Biochemist: The target is the RNA-binding protein KhpA from Candidatus Beckwithbacteria bacterium: MQELLHYILEGIVDHPEDIEIRGNESEFGFINLEVKVNPEDMGKVIGKRGQTIGAIRKLLRVKAIKLGKRFQLTLLDEQQKD

The starting antibody Fv, numbered sequentially along each chain, is: VH: QVQLVQSGAEVKKPGSSVKVSCKASGGFRSFTGISWVRQAPGQGLEWMGWILPKKGVTNYAQKFQGRVIITADESSNTAYMELNSLKSEDTAVYYCAKHLEWIIIGREVYFLDGLDIWGQGTMVTVSS VL: DIVLTQTPLSLPVSLGDQASISCRSSQSLLHSNGYNYLHWYLQKPGQSPKLLIYKASNRASGVPDRFSGSGSGTDFTLKISRVEAEDLGVYFCSQSTYGGRQTFGAGTKLELK

Structure prediction before any mutation:
Amino acid sequence: MQELLHYILEGIVDHPEDIEIRGNESEFGFINLEVKVNPEDMGKVIGKRGQTIGAIRKLLRVKAIKLGKRFQLTLLDEQQKD
Amino acid sequence: QVQLVQSGAEVKKPGSSVKVSCKASGGFRSFTGISWVRQAPGQGLEWMGWILPKKGVTNYAQKFQGRVIITADESSNTAYMELNSLKSEDTAVYYCAKHLEWIIIGREVYFLDGLDIWGQGTMVTVSS
Amino acid sequence: DIVLTQTPLSLPVSLGDQASISCRSSQSLLHSNGYNYLHWYLQKPGQSPKLLIYKASNRASGVPDRFSGSGSGTDFTLKISRVEAEDLGVYFCSQSTYGGRQTFGAGTKLELK
């Protein structure tokens, strides 16, 4: 899951060194994923009307179904820091 | 919920080695991180290092570099901490603990979050 | 070396009191990703530490809402809004901001007057 997500993001962003993927997995197989990218890359990852991030979620869902797992993907913005 | 069960207490002589085990009930997840932390009698907590069991990647505290070896066996869902060249100052309770979350920055895995599940501790006494 | 200084070292209370424990870091714990990797633990006699607060202000699973953490950079506080008997023990802060290498404060003993 996280390896596929990182691979996709590396192909999209201009600043791959700034990719951060954070996560955990519950004992019931629910995977929480949080992603942060360089602010200049946010538009590329979201895409017009969310189409790119939506496609990323669809690909991850196919992988998750194959593994028998569920997930949530959150894209963090800069305003989450204090 | 993962439980961490450690091996029993040990009494060792100076100059010898100790190997403490930590079995994860329910096994290791893809990016589960395990730290080893010790506590000398009447003293604070001291971090020794962590391992990513699924990849075998380790990170050691500088103080223990060269004396500590942290390993894992995926088939038995067990992590190990071996401390060599024991001294009386190494008398402590040794804990294994699981990190709450992993983080990938660039291509490296780090464990920056808190330790949410702790083993029961293993008393190691080093005496002559 | 990151030094965490806890104050007070001993905090006598009556049940129902509000308690406040300070943790001060020798260097900023604010990571370049915007989080403060400062954590709080409770250790009761003969027990392993238990995680209370992670990343300065987030309660761990199962931790009552009477516990709260605050602060940023070098100054952090753990507050207990109404102390219960089960809250007695030694409180440790820890940090992991710099490559996940951890250091711990010396502890604060919360005890009855």

Structural biologist: All the structures and binding effects we discuss are computed predictions, not measurements.

Biochemist: Would heavy-chain E101→R and I103→P, with light-chain Y35→W, help or hurt the interaction?

Structural biologist: Hurt, by prediction. Neither the start nor this mutant is placed reliably on the target, so contacts can't say why. Chemically, the changes reverse a charge and constrain the backbone in CDR-H3, and enlarge a ring in CDR-L1.

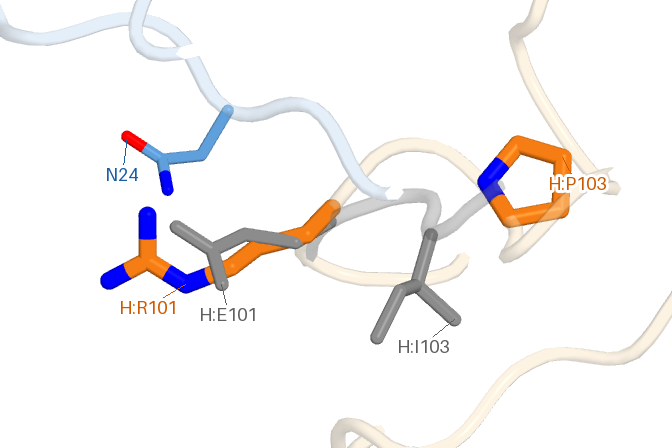
Heavy-chain E101→R and I103→P with target N24, the old binder overlaid on the new pose, with old side chains gray, new ones orange and target residues blue. In every panel, a dashed line is a polar contact in that particular model; the description keeps to bonds found in a majority of the models.

Biochemist: Give me a call on heavy-chain R29→F and L112→Y with light-chain Y35→K: keep, cut or indifferent?

Structural biologist: Cut; predicted binding worsens. CDR-H1 and CDR-H3 each gain an aromatic ring, while CDR-L1 trades one for a positive charge. There is no trustworthy pose to explain the loss.

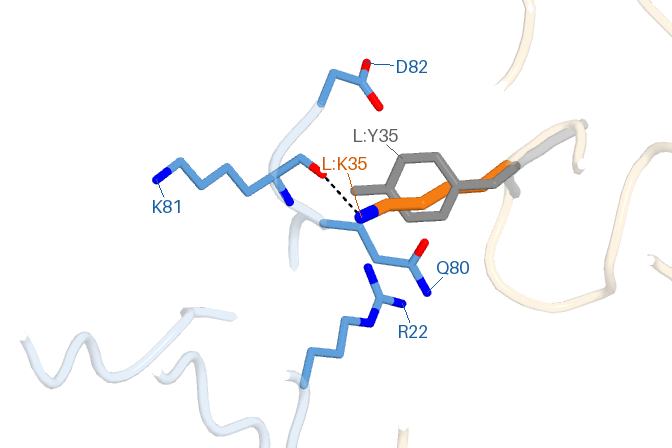
Light-chain Y35→K with target R22, Q80, K81 and D82, the old binder overlaid on the new pose.

Biochemist: Do heavy-chain L100→T, E101→K and I104→T disrupt association with the target?

Structural biologist: Yes, modelled association suffers. CDR-H3 loses hydrophobic bulk and again has an acid turned into a base, but its partners on the target are uncertain.

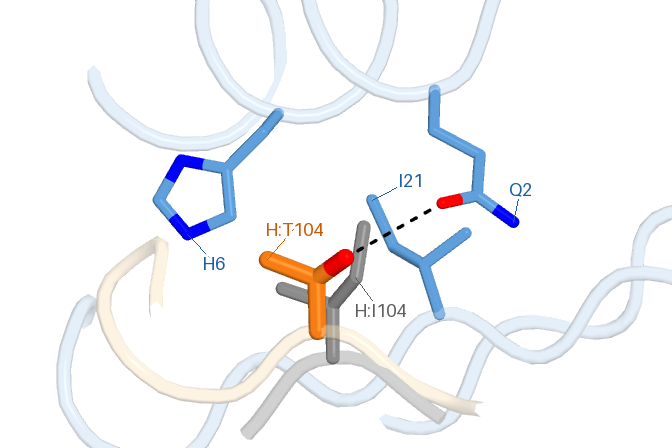
Heavy-chain I104→T with target Q2, H6 and I21.

Biochemist: Quick question: does heavy-chain R107→Q, with light-chain N33→S and Y37→S, make it bind better?

Structural biologist: No, it is expected to bind worse. CDR-H3 gives up a positive charge and two CDR-L1 side chains shrink. The placement is too doubtful to identify any lost contact.

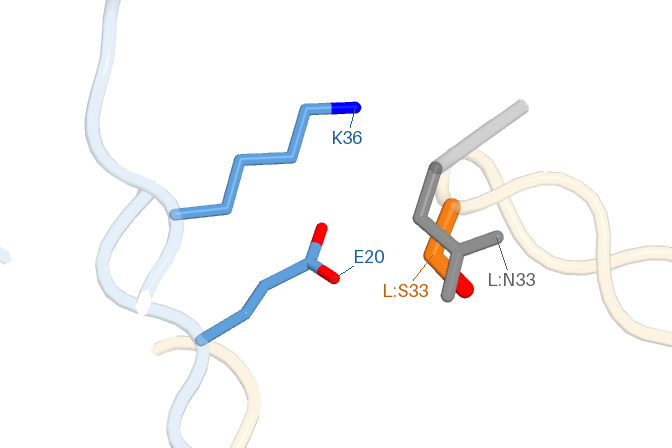
Light-chain N33→S with target E20 and K36.

Biochemist: Do heavy-chain F31→G, E101→A and I103→M sacrifice binding strength?

Structural biologist: Yes, predicted strength drops. The mutant strips a ring from CDR-H1, while CDR-H3 loses an acid and gains a flexible methionine. I can't separate their effects.

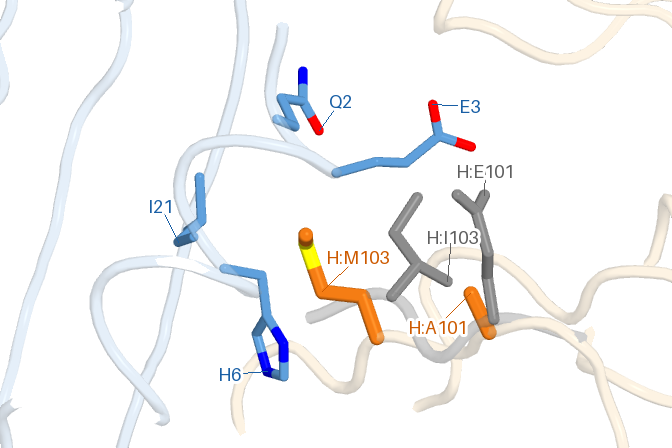
Heavy-chain E101→A and I103→M with target Q2, E3, H6 and I21, the old binder overlaid on the new pose.

Biochemist: Should heavy-chain L100→Q and D113→G with light-chain Y35→N count as a gain-of-binding mutant?

Structural biologist: No, computed binding is about the same, so the start remains the working design. Losing a leucine and an acid from CDR-H3 and a ring from CDR-L1 leaves the pose unresolved. Each change could be harmless, or their effects could cancel.

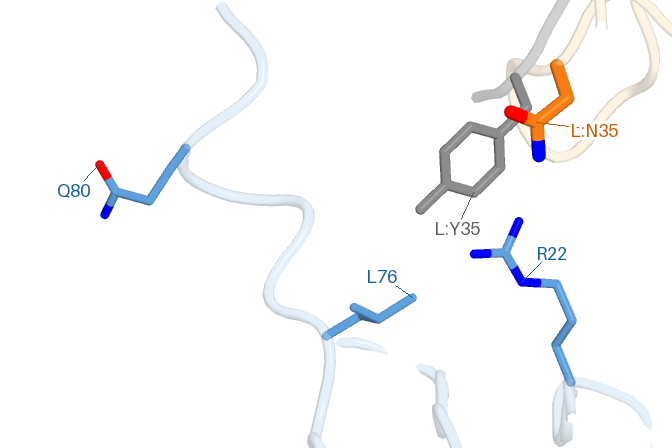
Light-chain Y35→N with target R22, L76 and Q80.

Biochemist: Would heavy-chain F31→H, K55→N and E101→I help or hurt?

Structural biologist: They are predicted to hurt. The CDR-H1 ring becomes more polar, and CDR-H2 and CDR-H3 each lose a charge, with no dependable contacts to compare. Every mutant replacing heavy-chain E101 so far fares worse, which suggests the acid matters, though it never changes alone.

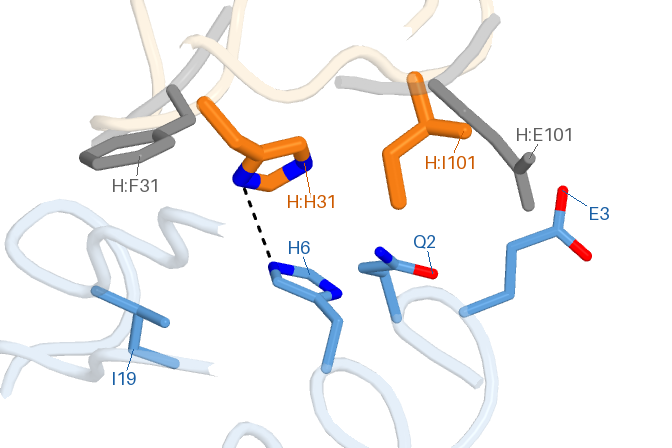
Heavy-chain E101→I and F31→H with target Q2, E3, H6 and I19, the old binder overlaid on the new pose.

Biochemist: Keep, cut or indifferent on heavy-chain I105→F and G106→N with light-chain Y37→H?

Structural biologist: Cut; modelled binding weakens. CDR-H3 gains bulk and loses a glycine's backbone freedom, and CDR-L1 gets a smaller ring. The binding geometry remains too uncertain to show a cause.

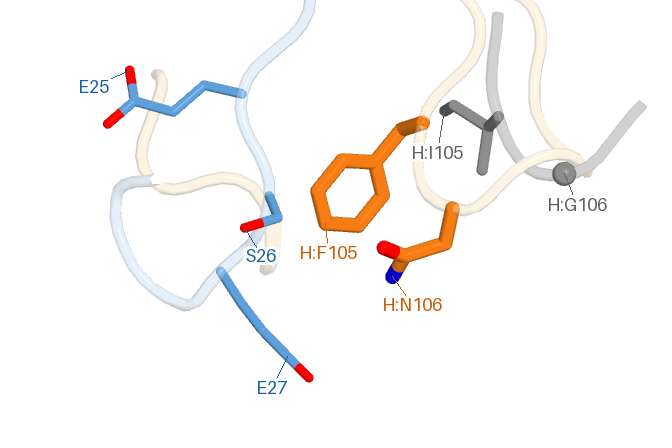
Heavy-chain I105→F and G106→N with target E25, S26 and E27, the old binder overlaid on the new pose.

Biochemist: Do heavy-chain K55→E and I103→V with light-chain Y35→F disrupt association?

Structural biologist: Yes, the prediction has association weakening. This reverses a CDR-H2 charge, trims a CDR-H3 side chain and removes a CDR-L1 hydroxyl, again without a pose firm enough to interpret.

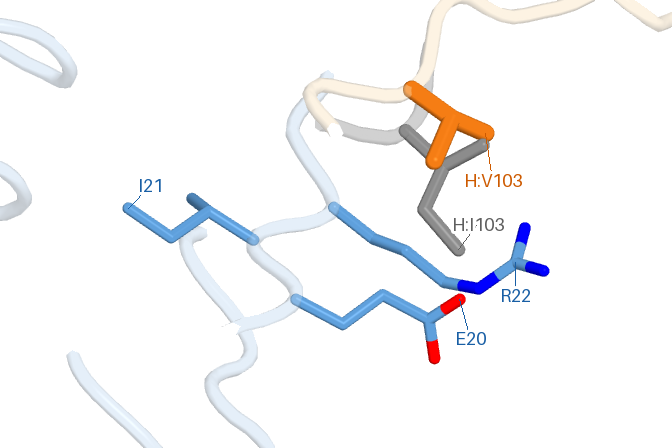
Heavy-chain I103→V with target E20, I21 and R22.

Biochemist: Do heavy-chain I103→L and I105→R make it bind better?

Structural biologist: Yes, predicted binding goes up greatly, and this becomes the working design. Where the start has no reliable placement, CDR-H3 now lies along a target strand. Heavy-chain L103 rests against target E20 and R22, and heavy-chain R105 lies against target E20 and forms a salt bridge with it.

The new charge pair plausibly fixes the loop's position, while leucine covers the hydrocarbon stems of those charged side chains. The changes arrive together, so neither gets sole credit.

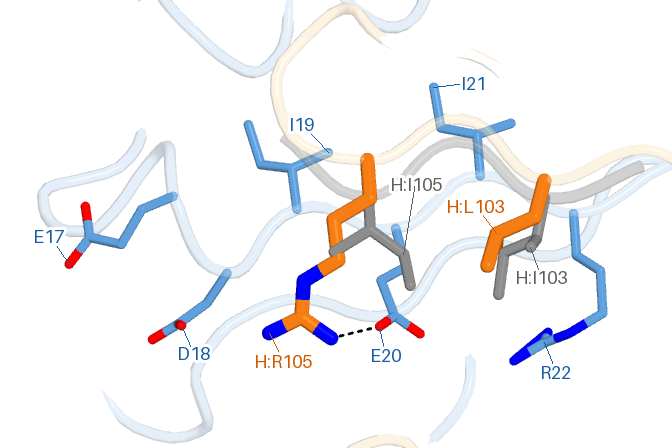
Heavy-chain I103→L and I105→R with target residues E17 through R22.

Biochemist: Do heavy-chain L100→Q and L112→Q with light-chain N33→W sacrifice strength?

Structural biologist: Yes, a great deal of predicted strength, so the working design stands. In CDR-H3, heavy-chain position 100 only grazes target N24 before and after, and heavy-chain Q112 brushes target R22 where leucine has no lasting contact. In CDR-L1, light-chain N33 rests on target E20, whereas tryptophan hydrogen-bonds to it and spreads over target E20, R22, E34, V35, K36 and L76.

Elsewhere, heavy-chain W102 loses its packing with target R22 and L33, heavy-chain F31 shifts from target E3 to G23 and N24, and heavy-chain R29 picks up target E27. That rearrangement may cost more than the tryptophan adds; a broader contact at one position doesn't guarantee a better interface.

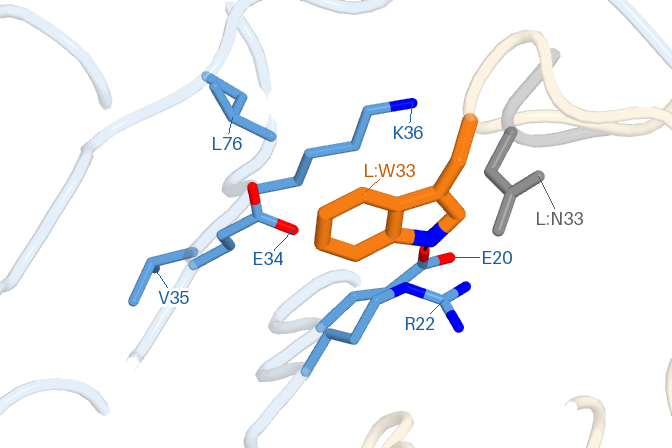
Light-chain N33→W with target E20, R22, E34, V35, K36 and L76, the old binder overlaid on the new pose.

Biochemist: Is heavy-chain R29→H with light-chain Y37→Q a gain-of-binding mutant?

Structural biologist: No, it is predicted to lose binding heavily, and both changes are dropped. In the working design, heavy-chain R29 in CDR-H1 lies against target E25 and salt-bridges to it, while light-chain Y37 in CDR-L1 just reaches target R22. The mutant no longer settles into a credible pose. Histidine is shorter and mostly neutral, so losing the bridge is a possible cause, but the tyrosine may also support the loops.

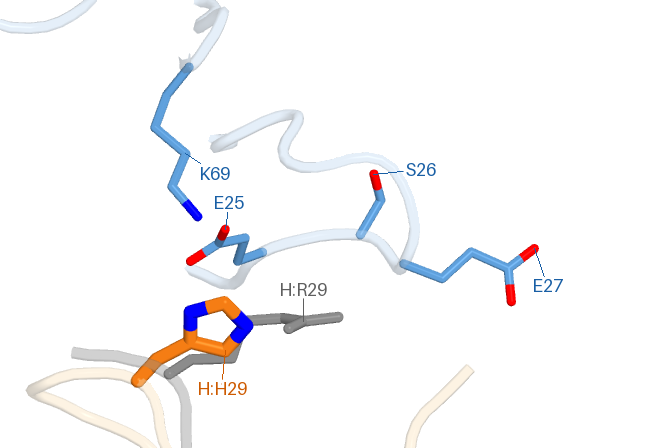
Heavy-chain R29→H with target E25, S26, E27 and K69, the mutant overlaid on the earlier design's pose.

Biochemist: Would heavy-chain L100→Q and I104→F with light-chain N33→W help or hurt?

Structural biologist: Help, the prediction says, and all three join the working design. Heavy-chain Q100 skims target N24, as leucine does. Heavy-chain F104 keeps the isoleucine's contact with target Q2 and its backbone hydrogen bond with target I21, but loses target H6. Light-chain W33 again adds a hydrogen bond to target E20 and extends across R22, E34, K36 and L76, whose long side chains suit a broad ring.

Nearby, heavy-chain R105 gains a salt bridge with target D18, heavy-chain G106 pairs backbone to backbone with target I19, and heavy-chain W102 trades target Q2, I21 and R22 for N24. The earlier W33 mutant differs only in carrying heavy-chain L112→Q instead of I104→F, so I infer that Q112 is harmful, F104 is helpful, or both.

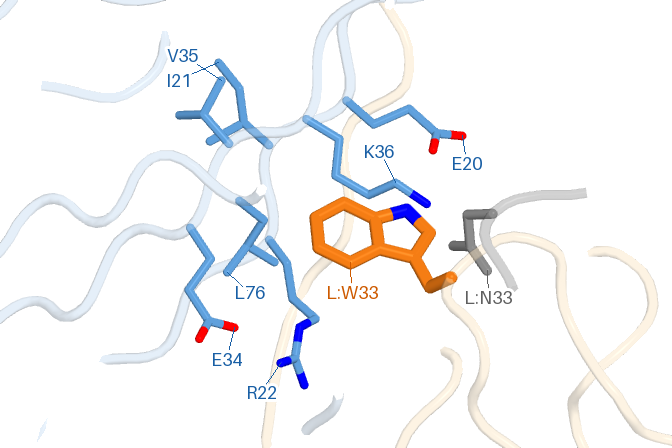
Light-chain N33→W with target E20, I21, R22, E34, V35, K36 and L76.

Biochemist: What's your call on heavy-chain F31→H, D113→G and D116→G: keep, cut or indifferent?

Structural biologist: Keep; computed binding improves, and the working design takes all three. In CDR-H1, heavy-chain F31 sits against target Q2. Histidine retains that contact and also meets target E3 with a hydrogen bond, which a phenyl ring cannot supply.

Heavy-chain positions 113 and 116 in CDR-H3 make no consistent target contact either way. Removing their acids might ease repulsion from this glutamate-rich surface or relax the loop, so the gain can't be assigned to histidine alone.

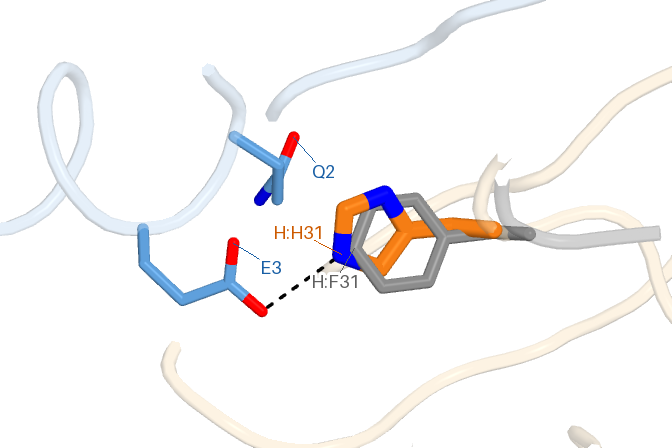
Heavy-chain F31→H with target Q2 and E3.

Biochemist: Do heavy-chain G33→A and V109→I with light-chain T97→D disrupt association?

Structural biologist: Yes, severely in the prediction, so none is kept. These positions, in CDR-H1, CDR-H3 and CDR-L3 respectively, have no persistent target contact before or after. Yet heavy-chain H31 loses its packing with target Q2 and its hydrogen bond to E3, bonding to target E25 instead. Heavy-chain S30 takes up hydrogen bonds to target Q2 and E3, and light-chain S32 loses its backbone hydrogen bond to target K36. The added bulk or charge probably acts indirectly, by shifting the loops.

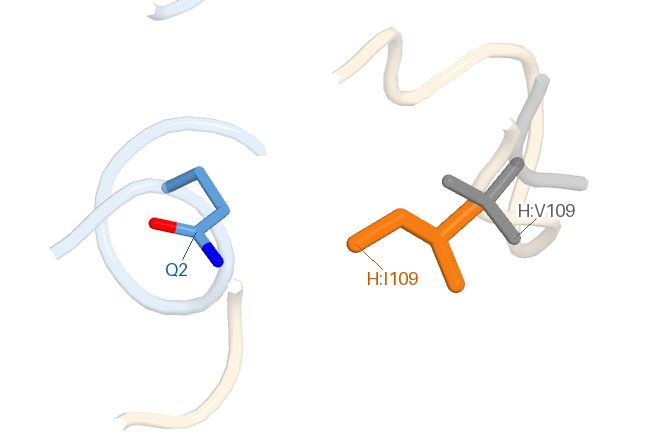
Heavy-chain V109→I with target Q2.

Biochemist: Which design comes out best overall?

Structural biologist: The one carrying heavy-chain F31→H, L100→Q, I103→L, I104→F, I105→R, D113→G and D116→G, with light-chain N33→W. It has a confidently modelled interface and is predicted to bind far better than the start: VH: QVQLVQSGAEVKKPGSSVKVSCKASGGFRSHTGISWVRQAPGQGLEWMGWILPKKGVTNYAQKFQGRVIITADESSNTAYMELNSLKSEDTAVYYCAKHQEWLFRGREVYFLGGLGIWGQGTMVTVSS VL: DIVLTQTPLSLPVSLGDQASISCRSSQSLLHSWGYNYLHWYLQKPGQSPKLLIYKASNRASGVPDRFSGSGSGTDFTLKISRVEAEDLGVYFCSQSTYGGRQTFGAGTKLELK

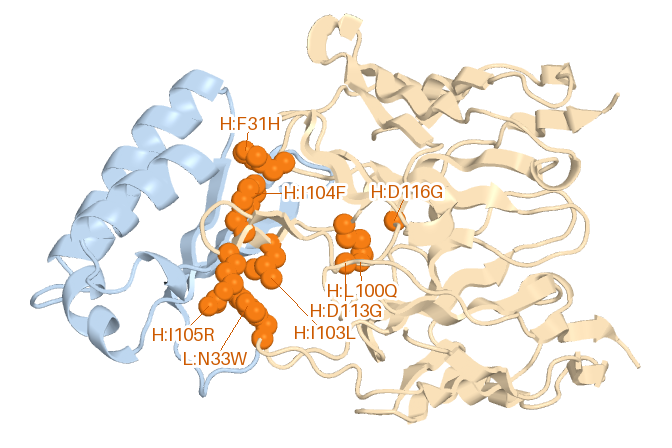
The whole final complex, with the target pale blue, the binder pale orange and side chains that differ from the start as orange spheres.

Biochemist: So what does this target want from a binder?

Structural biologist: The predictions favor a CDR-H3 that runs alongside the target's strand, with heavy-chain W102, F104 and G106 pairing backbone to backbone with target G23, I21 and I19. They favor complementary charges around it: heavy-chain R105 for target E20, heavy-chain E101 for target R22, and heavy-chain R107 for target E10.

They also favor nonpolar and aromatic cover over target R22, from heavy-chain L103 and light-chain W33 and Y35. Rings that can hydrogen-bond fit well: light-chain W33 bonds to target E20, light-chain Y35 to target R22, and heavy-chain H31 to target E3. The charge match is imperfect, since heavy-chain R29 ends up near target K69 and light-chain K55 near target R22.

The predictions argue against replacing heavy-chain E101, and against the combinations containing heavy-chain L112→Q or R29→H. They also suggest caution about adding bulk or charge at loop positions that don't touch the target. Every mutant carries several changes, so each single-residue preference remains an inference.